Target, an acyl-CoA thioesterase from Alphaproteobacteria: MRSSAAGRTPPSPPPPSNFATDTMTEQTAARPKKPAPILADYPHQVTEILRYGDMDPQGHVNNAVFATYFESGRVAMFRDPDLGIGVPNATFVLVRQEIDFLRELRWPGTVVVGTALAEFGRSSFIVTQALFREEECTAAGRATLVMMDTTTRRARPLPPEIVAKLSQWKYRG

Starting nanobody (both chains numbered sequentially): QVQLVESGGGLVQVGGSLRLSCVVSGSDFRRSDVGWYRQAPGKRREMVADILKSGDAAYAGSVKGRFTISRDNAKKTSYLQMNNVKPEDTGVYYCRLLRRRIYWGQGTQVTVSS

Modelled complex:
Amino acid sequence: MRSSAAGRTPPSPPPPSNFATDTMTEQTAARPKKPAPILADYPHQVTEILRYGDMDPQGHVNNAVFATYFESGRVAMFRDPDLGIGVPNATFVLVRQEIDFLRELRWPGTVVVGTALAEFGRSSFIVTQALFREEECTAAGRATLVMMDTTTRRARPLPPEIVAKLSQWKYRG
Amino acid sequence: QVQLVESGGGLVQVGGSLRLSCVVSGSDFRRSDVGWYRQAPGKRREMVADILKSGDAAYAGSVKGRFTISRDNAKKTSYLQMNNVKPEDTGVYYCRLLRRRIYWGQGTQVTVSS
Repeated sequence: MRSSAAGRTPPSPPPPSNFATDTMTEQTAARPKKPAPILADYPHQVTEILRYGDMDPQGHVNNAVFATYFESGRVAMFRDPDLGIGVPNATFVLVRQEIDFLRELRWPGTVVVGTALAEFGRSSFIVTQALFREEECTAAGRATLVMMDTTTRRARPLPPEIVAKLSQWKYRG
Repeated sequence: QVQLVESGGGLVQVGGSLRLSCVVSGSDFRRSDVGWYRQAPGKRREMVADILKSGDAAYAGSVKGRFTISRDNAKKTSYLQMNNVKPEDTGVYYCRLLRRRIYWGQGTQVTVSS
């Protein structure tokens, strides 16, 4: 399934918080090579509801289900009525997805999917995405999408106007 | 300019009920998800309930069955009905609006007394 909708979200001031944003646990903050992603760096954000059926036998969201949350974020961005990136006889197709799993998720509750543009190729672009539970990043990744002609089923170059529109959603980190 | 104004907080007895309101201005409320989050002293702010623009709602396990979130798109308002309150429900309750990014209200204090 493909869609062409998205919206723009300017960065917001940080929310008031106590330990939700930055307590920096000594044993975890020092180990990763890269700092954890921050929700504000993703201009497009959408909420997903966790489902009981998403749980594995240990009570955590099954790792495979994270991909569906990321897909919802991309679809929401591409279908945003303010973006207007539809192209006649073309669609965006996911050809590669990379996901780093950082923290467990447990039902019930919600997550926020952050989505941003990272890079452009000739017929392709890469989005960077992350999932956040109460401001903590639980997963991060990249997705490669290709513009495909729906008649010939072959890749076609991104029109310059589409690149310009998508560029407004560039990753801010 | 987006503004979120919470009201309805105060003192409530254990087992009692309270209704919080969040009035939103400066945003397209119908296209927004709205939620309630709370923070007790010395603790992280935690999700209480979210209601999406579709009307679908989700709750934290600790409040499910006792609290109900709702929205009135015509009034640009979200409500949190808190029933059978417990001492652990004490805290500052924040309205959260998500429309392309997150906006927070200033918070309203709820204190549950025995």

All structures and binding effects described here were computed, and none was measured.

## Round 1

Predicted summary for D33S, A58M and R100Y: a large setback against the starting design, the initial reference. In the binder, D33 (CDR1) had hydrogen-bonded to target T47, and A58 (CDR2) had rested on target I49. R100 (CDR3) had formed salt bridges with target D80 and D82 and lain against W169. The variant had no reliable pose, and no single substitution could be blamed.

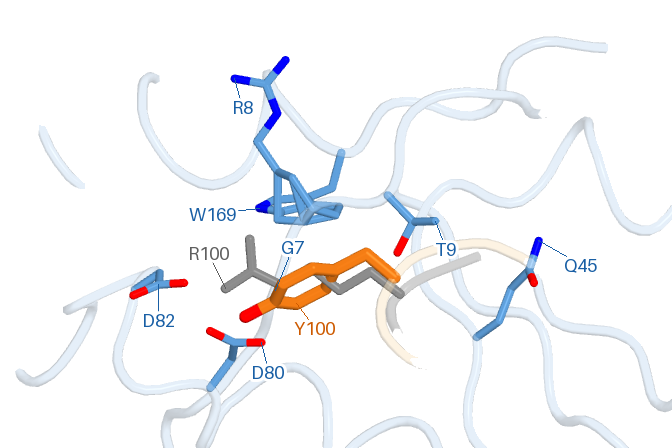
R100Y overlaid on the reference pose near target D80, D82 and W169, with the old side chain gray, the new one orange and target residues blue. The close-ups each come from a single predicted structure, whose polar contacts are dashed; the text counts only contacts that most of the models share.

## Round 2

Adding R99Y, R100G and R101G to CDR3 was expected to make binding much weaker. R99 and R101 had only grazed target D82 and Q45, so losing the salt bridges of R100 was a likelier cause, though two glycines could also have loosened the loop. No dependable pose emerged.

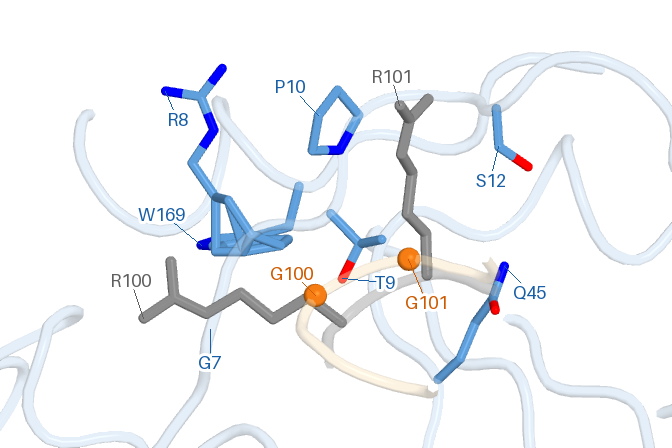
R100G and R101G overlaid on the reference pose near target Q45 and W169.

## Round 3

The A58S, L98P, R100A mutant was predicted to bind far less avidly than the reference, and its placement was uncertain. L98 in CDR3 had nestled against target Q45, V46 and V112. Proline may have distorted that stretch, while alanine removed the charge at 100 and serine brought a polar group toward target I49.

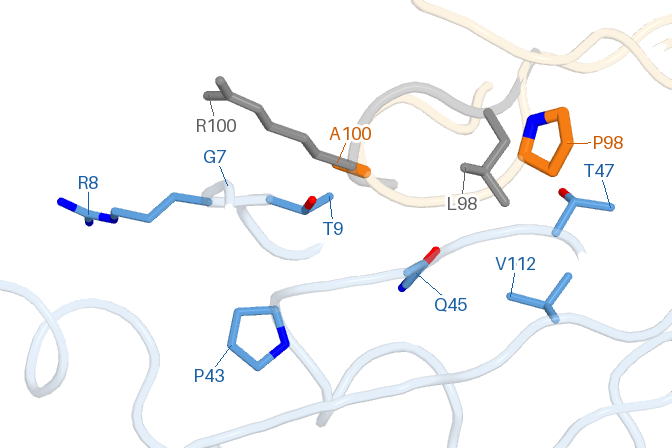
R100A and L98P overlaid on the reference pose near target Q45, T47 and V112.

## Round 4

The modelled outcome of A57I for target engagement was essentially no change. Both side chains at this CDR2 position merely brushed target I49. Binder R100 and R101 gained backbone hydrogen bonds to target Q45, and W104 bonded to target E135. However, I102 lost its backbone bond to Q45, and R100 its packing on target D82. The substitution was not kept.

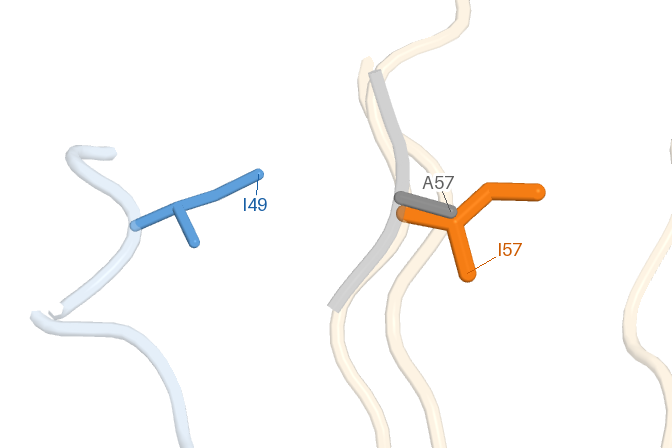
A57I beside target I49.

## Round 5

Predicted summary for D50N, L52G and R101Y: a large setback, with no reliable pose. In CDR2, D50 had hydrogen-bonded to target T110, and L52 had covered target T47 and I49. Removing a charge and a hydrophobic side chain there plausibly mattered, although the tyrosine's effect could not be separated.

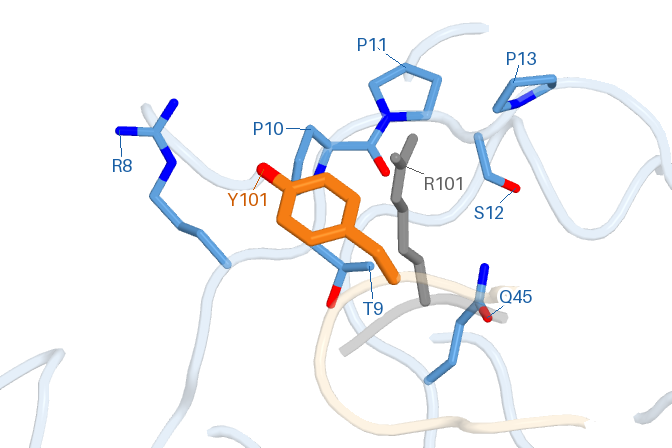
R101Y overlaid on the reference pose near target Q45 and residues R8 to P13.

## Round 6

Adding D28N was expected to make binding weaker, and the variant could not be placed with confidence. D28 in CDR1 had made no lasting contact with the target, so the contacts did not explain the loss.

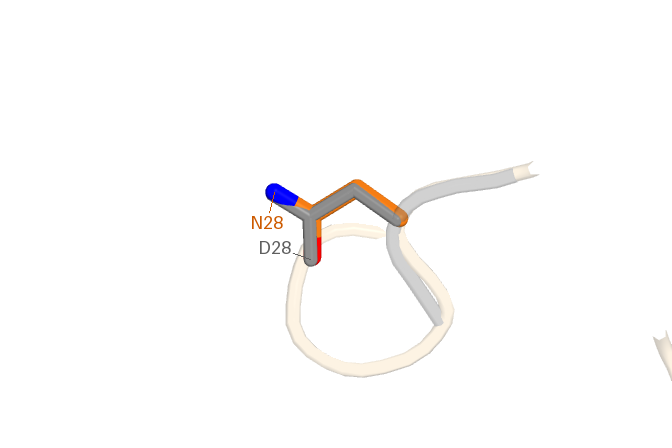
D28N overlaid on the reference pose, with no target residue close enough to draw.

## Round 7

The R101Q mutant was predicted to bind about as well as the reference. Arginine had skimmed target Q45, and glutamine skimmed Q45 and R172. This peripheral position apparently did not need a positive charge. The reference stayed unchanged.

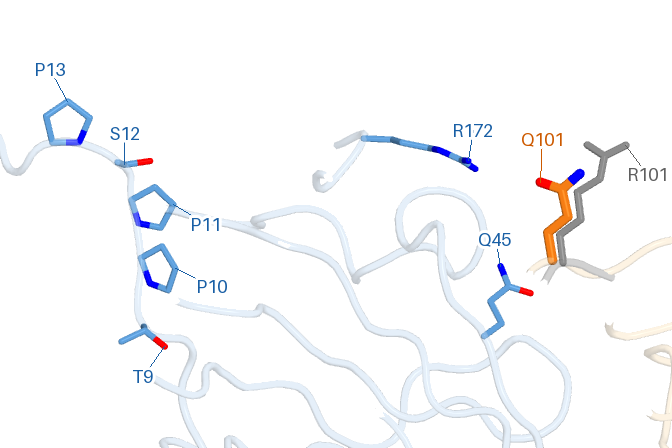
R101Q near target Q45 and R172.

## Round 8

The computed outcome of D56Q, R99Y and R101Q for target engagement was an improvement, and all three entered the reference. In CDR2, D56 had hardly reached target I49, whereas the longer, uncharged glutamine packed against it. Y99 gave up the arginine's faint contact with target D82, and Q101 still grazed target Q45. The pose shifted, and binder I102 lost its backbone bond to Q45. The new packing was a plausible contributor, but D56Q was never tested alone.

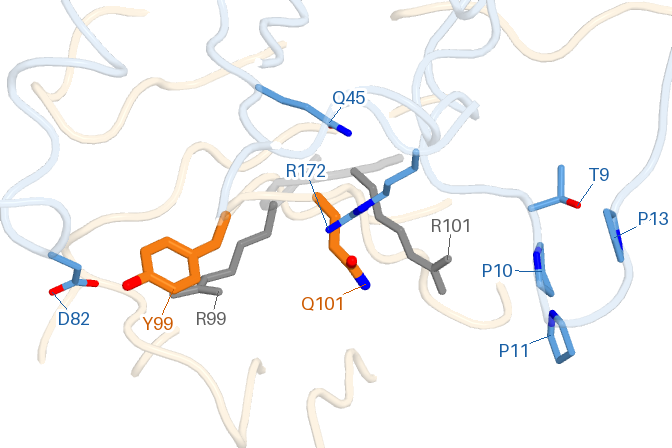
R101Q and R99Y near target Q45, D82 and R172.

## Round 9

Predicted summary for D33N, L98E and I102Y: a large setback, without a dependable pose. Binder I102 had leaned on target L39, L98 on target Q45 and V112, and D33 had bonded to target T47. A carboxylate beside the nonpolar V112 was probably costly, though the added bulk at 102 or lost charge at 33 could also have hurt.

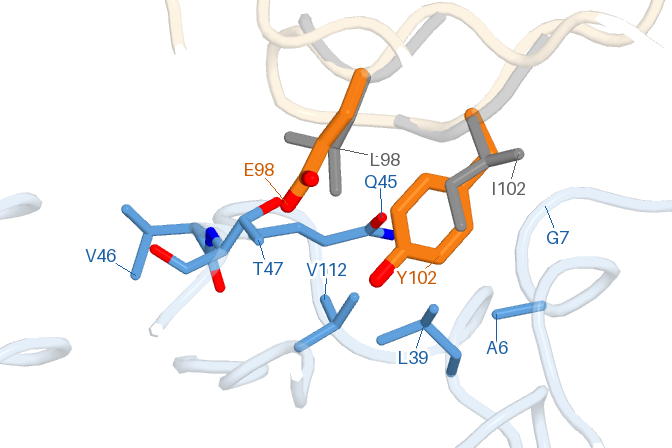
L98E and I102Y overlaid on the reference pose near target L39, Q45 and V112.

## Round 10

Adding R100N was expected to make binding weaker. The arginine's salt bridges to target D80 and D82 and its packing on W169 gave way to glancing contacts with P43, Q45 and D80. This lone substitution suggested that the acidic pair called for a long, positively charged side chain.

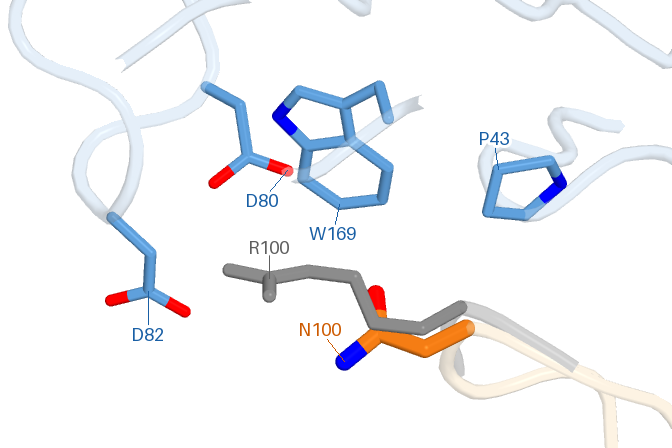
R100N near target P43, D80, D82 and W169.

## Round 11

The A58G, L98V mutant was predicted to bind far less avidly than the reference, and no pose was trustworthy. Both substitutions trimmed nonpolar side chains, one that had met target I49 and one that had met target Q45 and V112. Hydrophobic character alone may not have sufficed without the reach to fill those spaces.

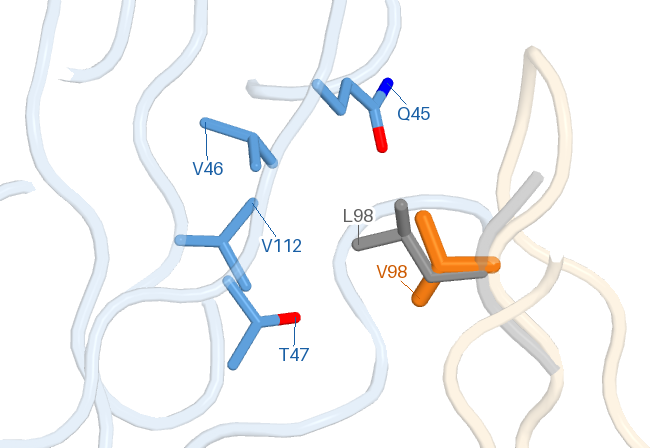
L98V overlaid on the reference pose near target Q45, V46 and V112.

## Round 12

The modelled outcome of D33G and R100K for target engagement was a large loss, again with no reliable pose. Glycine removed the side chain at target T47. Lysine kept the charge facing target D80 and D82, but lacked arginine's flat, multiply hydrogen-bonding tip. Whether lysine alone would have served remained unknown.

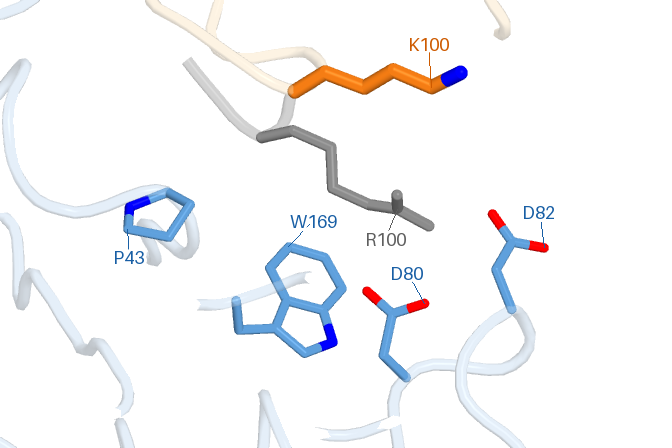
R100K overlaid on the reference pose near target D80, D82 and W169.

## Round 13

Predicted summary for A57I, retried on the updated reference: an improvement, which was carried forward. Position 57 still only brushed target I49, and the gains lay in CDR3. L98 packed against target V46, R100 made a backbone-to-backbone hydrogen bond with target Q45, and I102 recovered its bond to Q45. The effect seemed indirect and, given round 4, dependent on the surrounding sequence.

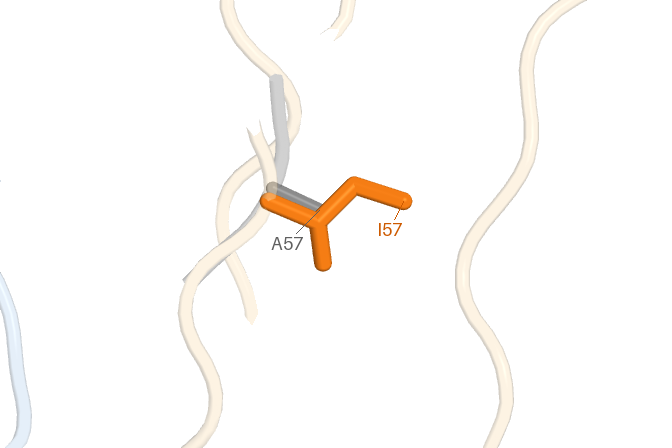
A57I, with no target residue close enough to draw.

## Round 14

Adding D33E, L52W and L98F was expected to make binding much weaker, and the pose became uncertain. Each substitution enlarged a side chain already in contact with the target: D33 at T47, L52 at T47 and I49, and L98 at Q45, V46 and V112. Crowding against this strand surface was a reasonable inference.

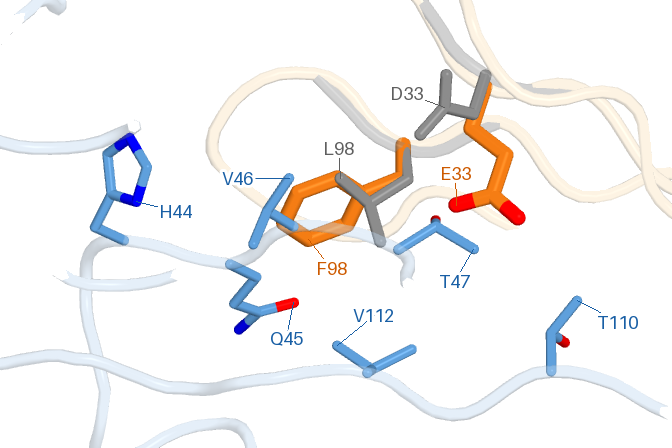
L98F and D33E overlaid on the reference pose near target Q45, V46, T47 and V112.

## Round 15

The D28N, V34M mutant was predicted to bind more avidly than the reference, and replaced it. Neither CDR1 position held a lasting target contact before or after, so the contacts offered no explanation. D28N alone had fared worse in round 6, but the background had since changed, so V34M could not be given sole credit.

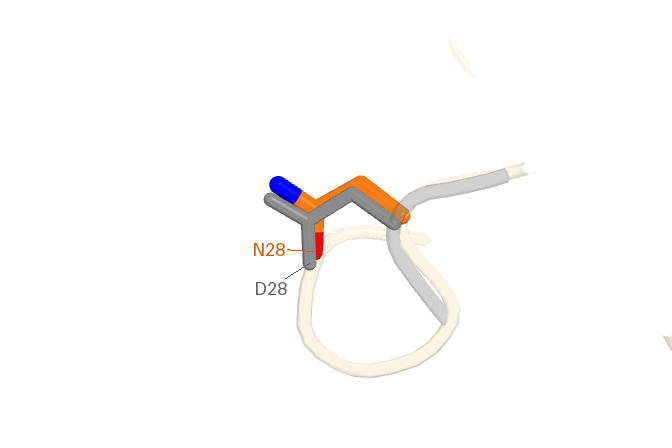
D28N, with the previous binder overlaid on the new pose and no target residue close enough to draw.

## Round 16

The computed outcome of R31L and R96P for target engagement was a large loss, with no dependable pose. R31 in CDR1 had lain against target P81, while R96 had only skimmed target T47 and V112. Proline at the base of CDR3 may have disrupted the backbone, on top of any cost at 31.

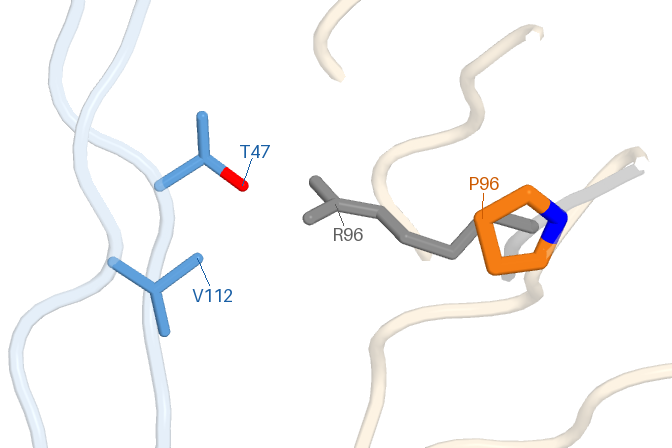
R96P overlaid on the reference pose near target T47 and V112.

## Round 17

Predicted summary for R31I: a large setback. Isoleucine did not maintain the arginine's contact with target P81. Binder D33 also lost its packing on target T47, L98 its packing on V112, and R100 its backbone bond to Q45. Arginine's reach, and perhaps its charge near the acidic loop around P81, seemed to steady the wider interface.

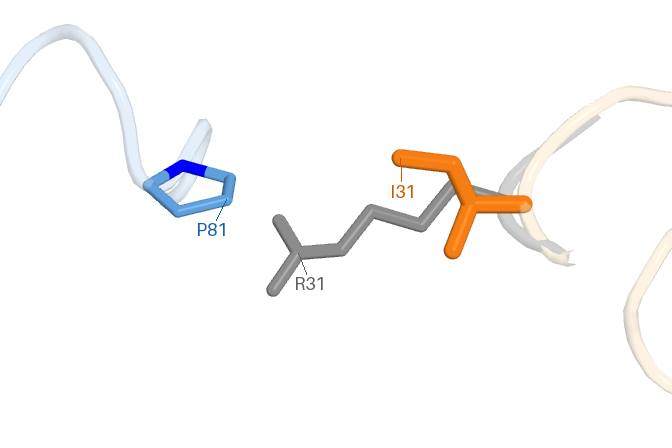
R31I near target P81.

## Round 18

Adding R100L was expected to make binding much weaker. Leucine kept a backbone bond to target Q45 but lost both salt bridges and the packing on target D80, D82 and W169. Binder R31 picked up a salt bridge to D82, yet D33, M47 and L98 lost packing on target T47, E134 and V46, respectively. As with asparagine, a shorter, neutral residue apparently could not replace arginine.

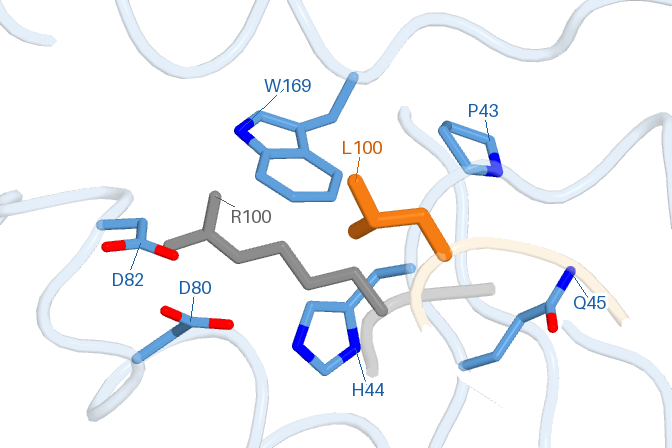
R100L near target Q45, D80, D82 and W169.

## The final design

The best design came from round 15 and carried D28N, V34M, D56Q, A57I, R99Y and R101Q. It had a confidently modelled interface and was predicted to bind far better than the start.

Final sequence: QVQLVESGGGLVQVGGSLRLSCVVSGSNFRRSDMGWYRQAPGKRREMVADILKSGQIAYAGSVKGRFTISRDNAKKTSYLQMNNVKPEDTGVYYCRLLYRQIYWGQGTQVTVSS

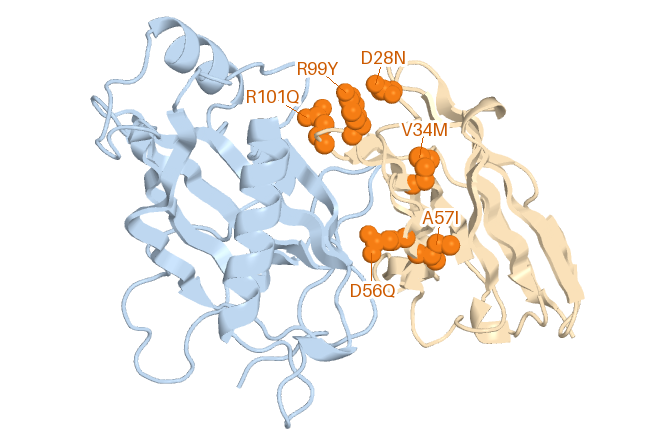
The final complex, with the target pale blue, the binder pale orange and the side chains changed from the start as orange spheres.

## What this target wanted

The predictions favored arginine at binder position 100, pairing with target D80 and D82 and lying on W169, and at 31, against target P81. Single substitutions supported both choices.

Along the target strand from Q45 to I49, they favored retaining L98 for packing, D33 for its hydrogen bond to T47, and L52 and a small A58 around I49. Nearby, D50 bonded to target T110, and I102 met target L39 while bonding to Q45 through its backbone. These binder residues were changed only in combinations, so their individual importance was less certain. In the framework, the untested M47 contacted target G109 and E134, and R45 formed a salt bridge with target E135.

The predicted gains came from the margins, including glutamine at 56 against target I49, and some depended on context. The predictions disfavored shorter, neutral residues at 31 and 100, along with combinations that shrank, enlarged or changed the charge of the central side chains, or put proline into CDR3.